Designing a minibinder for a DUF1127 domain-containing protein

How do you cover a greasy patch that is surrounded by charges? On the target, a DUF1127 domain-containing protein, two loop phenylalanines and a proline lie among acidic and basic residues. A binder has to shield those rings from water without stranding the charges beside them.

The target sequence: MKQDAENDDWRDDDPDLLENSGLSKLFVSRLRKAFFRRLSDFDGMSDADILREPGVSSRILKAIRAEQARRTDLEPRSSSPS

The starting binder, a helical protein of 77 residues: MSDRDYAYMRRMRRRYRRVAWRAALRGESRAEMERRVNRLAAQLVRQRPDLRRHLEESAEIQVNAVWAEWQALLAAQ

A model of the two together, with the target as the first chain:
Amino acid sequence: MKQDAENDDWRDDDPDLLENSGLSKLFVSRLRKAFFRRLSDFDGMSDADILREPGVSSRILKAIRAEQARRTDLEPRSSSPS
Amino acid sequence: MSDRDYAYMRRMRRRYRRVAWRAALRGESRAEMERRVNRLAAQLVRQRPDLRRHLEESAEIQVNAVWAEWQALLAAQ
């Protein structure tokens, strides 16, 4: 095991961190530049509020909302068709 | 930057936007808007000199963004 193993940065396993979401690394990078770090940072923000941030496009907004929905919807196991 | 610093920067961005939009709605020039936002930025830098670069960059970005949004609204009348 070489420098790579010794260079393992701590990876917080907190699923609330944007790096641990389903968002692409590019979208995460742009959101971090807009000073967002966690998916929960968007709680209580409207679509307009989020789009107001420089560098945050409608594609990124859609990805945020899709990830939020996935986390909200993850369970109804009662035989619902997907 | 810490979680707290990230949240602080988002709050200060909102303050910059409020100041800039107030200037726009009063009919002030871009230079007057920029002066008002930069005055707030200087106050914030005195309180948090460790965030100076972020605070100054955010001020510039928000003036440019708000001015562009305002001009687009005027063009859409």

Every structure and outcome here was computed, and none was measured. At each step, a script made mutations in the template, meaning the best design so far.

Step 1. R10Y+R17Y replaced two arginines in the binder's first helix. Arg10 had packed against the target's Phe35 and Phe36, hydrogen-bonded to the Phe35 backbone and formed a salt bridge with Asp41, while Arg17 lay against target Arg52. The variant came out far behind in the prediction, with no reliable binding mode. Tyrosine cannot form a salt bridge, which may have outweighed any relief of repulsion near Arg52.

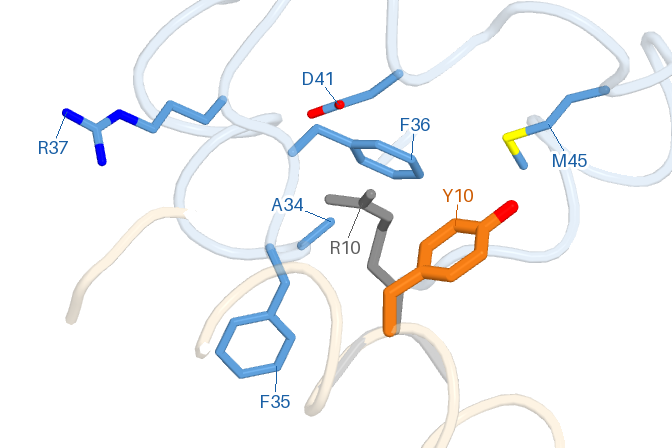
R10Y near target Phe35, Phe36 and Asp41, with the old side chain gray, the new one orange and target residues blue. Throughout, dashed lines are the polar contacts of just the one model drawn; the text goes by what most predictions agree on, which may be fewer bonds.

Step 2. S2Q+Y6L changed Ser2, which grazed target Arg37, and Tyr6, which hydrogen-bonded to target Arg32 and rested against Phe35, Phe36 and Arg37. The pair was predicted to be strongly deleterious, leaving the binder's placement uncertain. Leucine lacks both ring and hydroxyl, making Y6L the likelier cause.

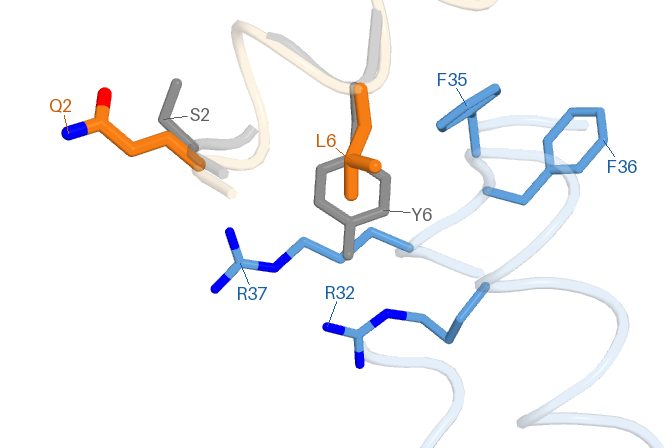
Y6L and S2Q beside target Arg32, Phe35, Phe36 and Arg37.

Step 3. M9S+R10N+R17E altered three first-helix residues: Met9 on target Phe35, Arg10 spanning the phenylalanines and Asp41, and Arg17 beside target Arg52. It underperformed badly in silico and gave no trustworthy complex. Glutamate might have attracted Arg52, but the shorter side chains at 9 and 10 probably left the aromatic patch uncovered.

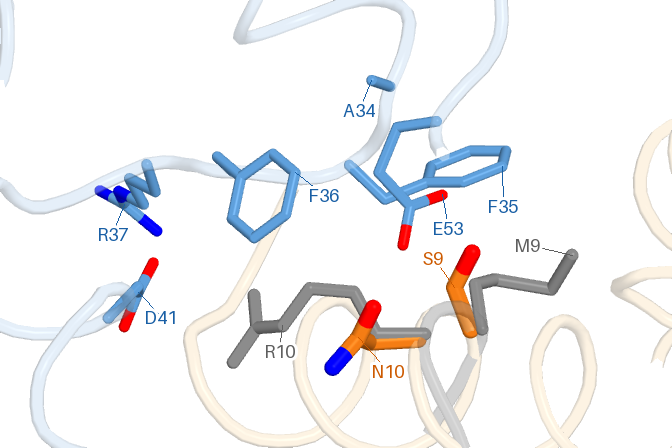
R10N and M9S with target Phe35, Phe36 and Asp41.

Step 4. In R13Q+Y16F+Q47E, only Arg13 had steady target contacts, a salt bridge to Glu53 and a hydrogen bond to the Ala34 backbone. This variant came out ahead in the prediction and became the template. Gln13 kept the backbone bond, packed against Ala34 and hydrogen-bonded to Glu53, suggesting that a neutral amide could serve here. Binder Gln62 also settled on target Pro54, while Met1 eased off target Phe35. The gain cannot be assigned to any one mutation.

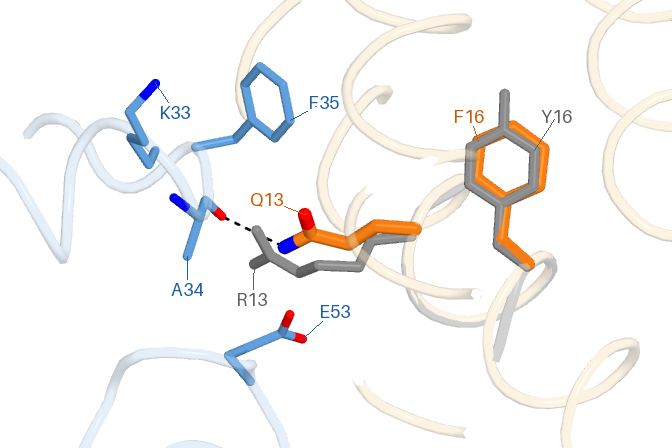
R13Q and Y16F, shown with target Ala34, Phe35 and Glu53.

Step 5. M1N+R17E changed Met1, now only brushing target Phe35 and Arg37, and Arg17, still against target Arg52. The prediction put it far behind, without a dependable pose. Placing an acid opposite Arg52 looks attractive on paper, and the contacts do not readily explain the loss.

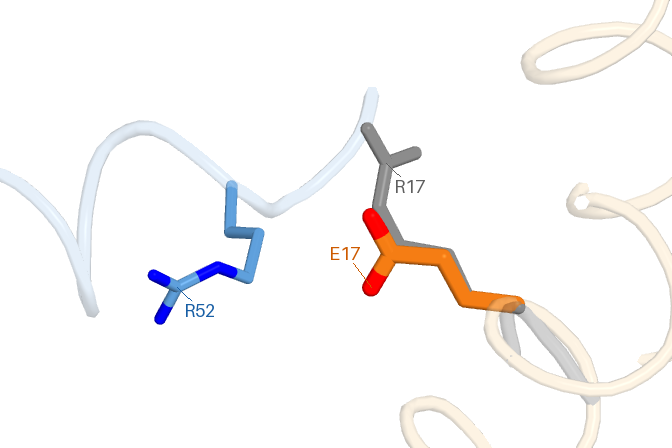
R17E next to target Arg52.

Step 6. S2A+A65V removed the hydroxyl of Ser2, at the fringe of target Arg37, and enlarged Ala65, a third-helix residue touching target Pro54. These modest mutations were predicted to be highly deleterious, and no clear interface emerged. Valine's branched side chain is a poor fit for helices, but losing the serine could also have mattered.

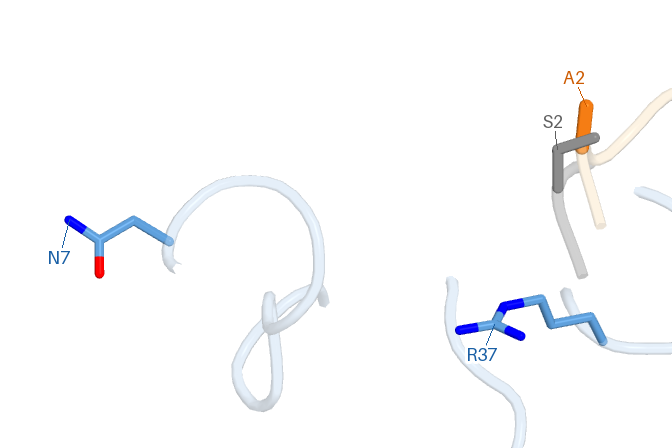
S2A near target Asn7 and Arg37.

Step 7. Q13E+S58T put an acid in place of Gln13, the hydrogen-bond partner of target Ala34 and Glu53, and added a methyl to Ser58, which skimmed target Phe35. The design fell far behind in silico and could not be placed with confidence. A charged glutamate cannot donate hydrogen bonds and would probably repel Glu53.

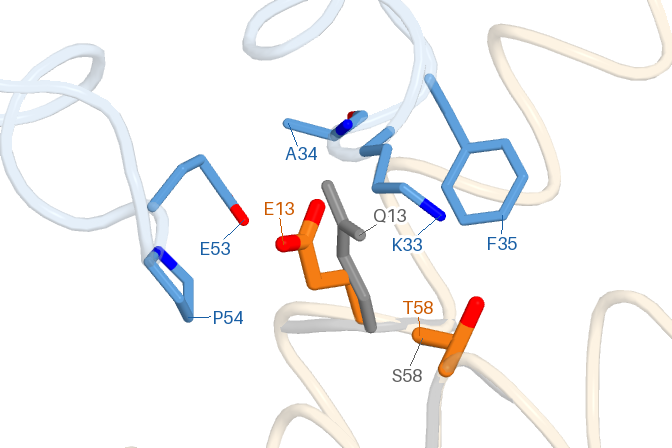
Q13E and S58T among target Ala34, Phe35, Glu53 and Pro54.

Step 8. M1V+D3S replaced the loosely engaged Met1 along with Asp3, which formed salt bridges to target Arg37 and Arg38. It underperformed by a wide margin in the prediction, with no credible pose. Removing the negative charge that paired with both arginines is the simplest explanation.

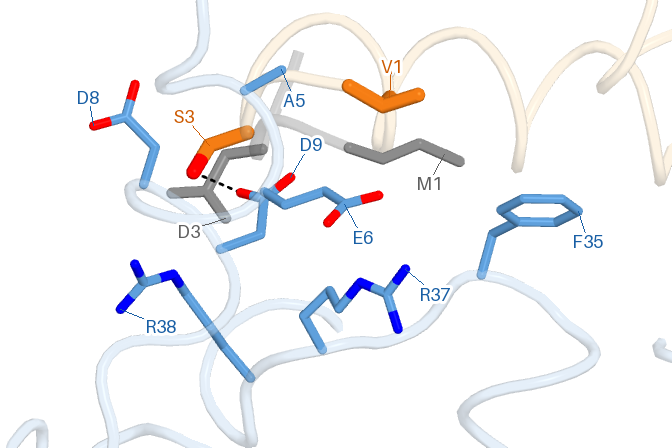
D3S and M1V with target Phe35, Arg37 and Arg38.

Step 9. S2H+M9W introduced rings at Ser2, near target Arg37, and at Met9, which leaned on target Phe35. The predicted effect was severely deleterious, and the binding geometry was unresolved. Tryptophan may be too bulky for a space that flexible methionine fitted, although the histidine cannot be ruled out.

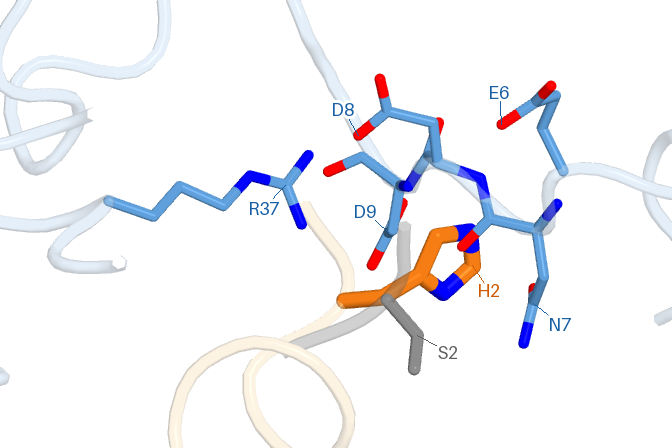
S2H near target Glu6, Asn7, Asp8, Asp9 and Arg37.

Step 10. R10Y+Q13V+H54Q changed Arg10 at the target's phenylalanines and Asp41, Gln13 at its Ala34 and Glu53, and His54, which reached its Phe35 from the third helix. The variant finished far behind in silico, lacking a convincing complex. It probably gave up too many polar bonds around the aromatic loop at once.

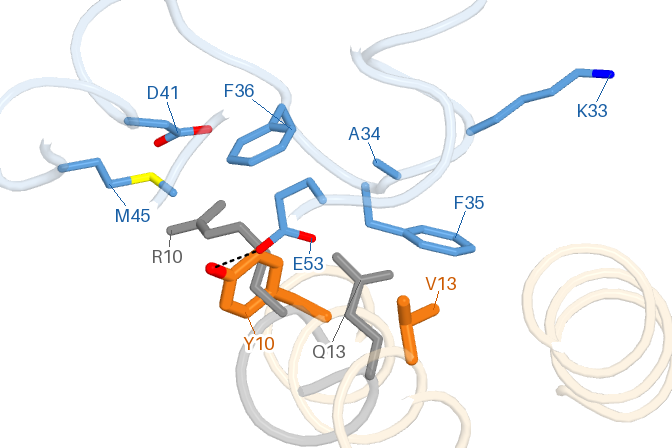
R10Y and Q13V facing target Ala34, Phe35, Phe36, Asp41 and Glu53.

Step 11. M12Q+Q62H changed Met12, which had no lasting target contact, and Gln62, which lay against target Pro54. The pair was predicted to be beneficial and was carried forward. His62 stayed on Pro54 and added a hydrogen bond to target Glu53, while binder Met1 and Tyr6 gained packing against target Phe35 and Arg32, respectively. A polar ring plausibly suits a proline next to an acid, though M12Q may have contributed.

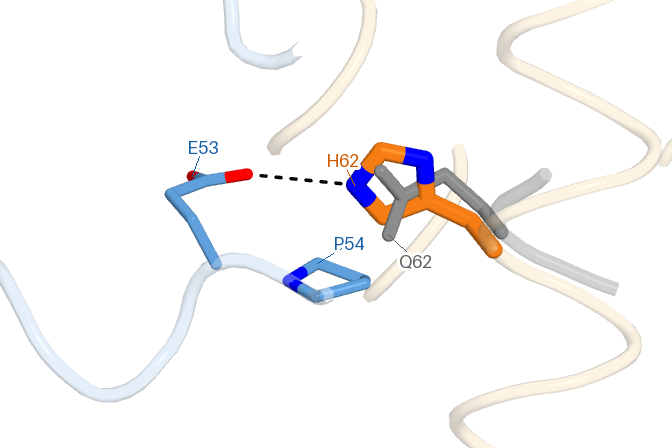
Q62H beside target Glu53 and Pro54.

Step 12. Q13Y+S58Y placed tyrosines at Gln13, still bonded to target Ala34 and Glu53, and at Ser58, on the edge of target Phe35. This greatly underperformed the new template in silico and yielded no reliable contacts. Two large rings may have overcrowded this part of the interface.

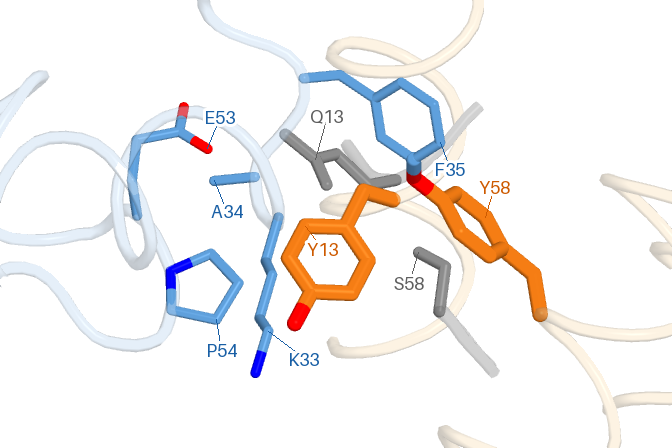
Q13Y and S58Y around target Ala34, Phe35, Glu53 and Pro54.

Step 13. Y6W+R10N replaced the two binder residues that each touched both target Phe35 and Phe36. The combination was predicted to be strongly deleterious, with the pose left in doubt. Asparagine lacks arginine's reach and charge, and tryptophan may not reproduce tyrosine's hydrogen bond to target Arg32.

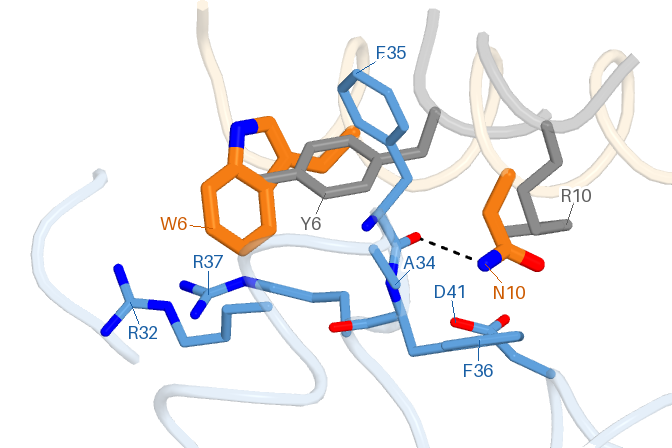
Y6W and R10N with target Arg32, Phe35, Phe36 and Asp41.

Step 14. Y6E+R17Q exchanged Tyr6, lying across the aromatic loop, and Arg17, which in this template touched target Arg52 and formed a salt bridge with Glu53. It came out far behind in the prediction, and no firm arrangement was found. Even with target arginines nearby, an acid probably could not replace the ring's packing, and neutralizing Arg17 may have added to the cost.

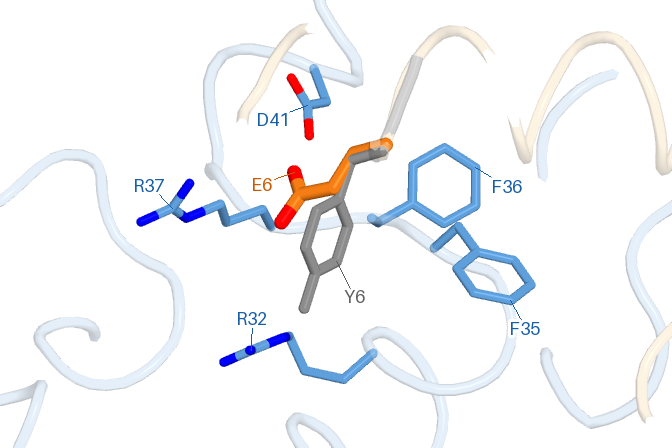
Y6E beside target Arg32, Phe35, Phe36 and Arg37.

Step 15. Q13H+A65I changed Gln13, the partner of target Ala34 and Glu53, and Ala65 on target Pro54. The result was predicted to be about neutral, so the template stayed. His13 traded the hydrogen bonds for packing against target Phe35 and Pro54, Ile65 kept the proline contact, and binder His62 lost its bond to Glu53. New packing may have offset lost polar bonds. Since isoleucine branches as valine does, branching alone is unlikely to explain step 6.

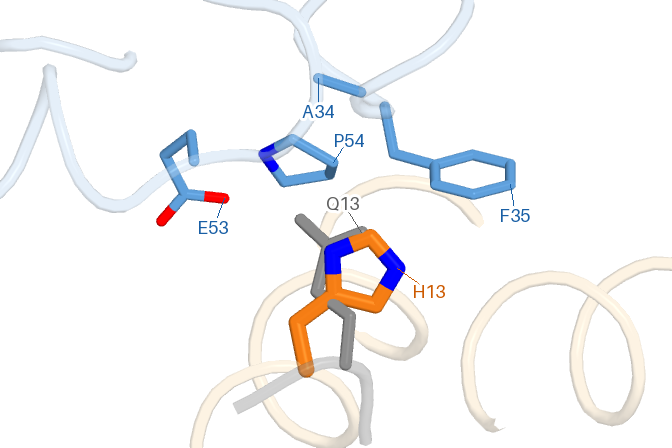
Q13H among target Ala34, Phe35, Glu53 and Pro54.

Step 16. Q13R+E60R restored arginine in place of Gln13, at target Ala34 and Glu53, and reversed the charge of Glu60, which had no regular target partner. The variant outperformed the template in silico and replaced it. Arg13 packed against target Phe35 and formed a salt bridge with Glu53, while binder His62 lost its hydrogen bond there. Both directions of the arginine-glutamine swap had now accompanied gains, so the companion mutations or the changed surroundings may have mattered.

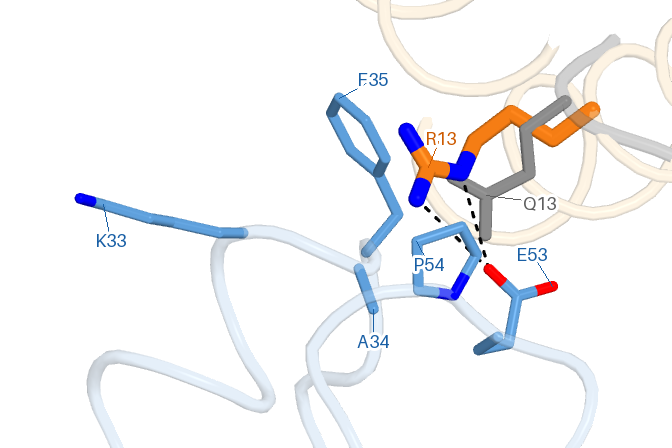
Q13R with target Ala34, Phe35 and Glu53.

Step 17. D3E+L25N lengthened Asp3, which bridged target Arg37 and Arg38, and replaced Leu25, which made no consistent target contact. It came out behind in the prediction and was not kept. Glu3 touched both arginines but formed a salt bridge only with Arg38, and binder Met1 lost a backbone hydrogen bond to target Arg37. The shorter acid may fit the pair better, though asparagine at 25 could also have weakened the helix.

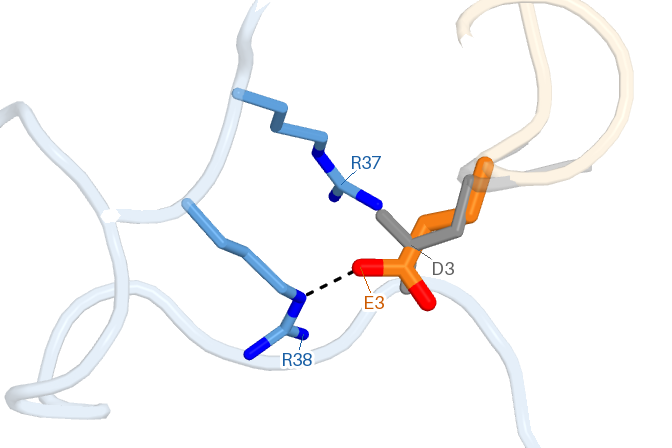
D3E beside target Arg37 and Arg38.

The best design came from step 16 and differed from the start by M12Q+Y16F+Q47E+E60R+Q62H. It came out far ahead of the starting binder in the prediction, with a confidently modelled interface.

Its sequence: MSDRDYAYMRRQRRRFRRVAWRAALRGESRAEMERRVNRLAAQLVRERPDLRRHLEESARIHVNAVWAEWQALLAAQ

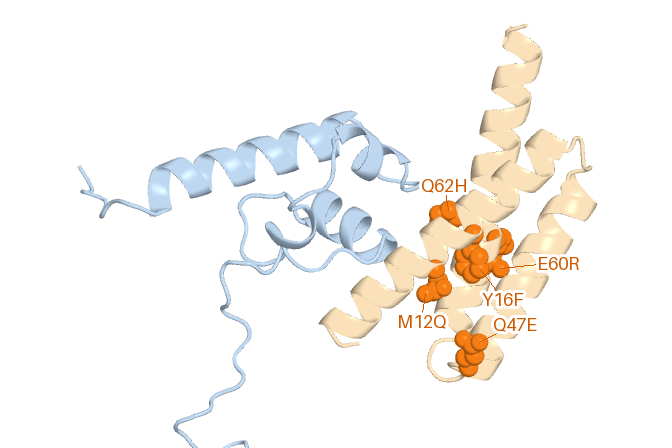
The final complex, with the target pale blue, the binder pale orange and side chains that differ from the start as orange spheres.

The predictions favor a binder that surrounds the target's Phe35 and pairs with the nearby charges. On the binder's first helix, that means tyrosine at 6 for the aromatic loop and Arg32, flexible methionine at 9 for Phe35, arginine at 10 for both phenylalanines and Asp41, and a short acid at 3 for Arg37 and Arg38. Position 13 suits arginine or glutamine facing target Glu53, with histidine apparently tolerated. From the third helix, binder His54 covers target Phe35, while Ile61, His62 and Ala65 gather around target Pro54.

The predictions disfavored variants that replaced binder Asp3, Tyr6, Met9 or Arg10, or put glutamate, valine or tyrosine at 13. Those altering binder Met1, Ser2 or Arg17 also lost, despite the lighter contacts there. Because every mutation came with others, these preferences remain inferences from combinations.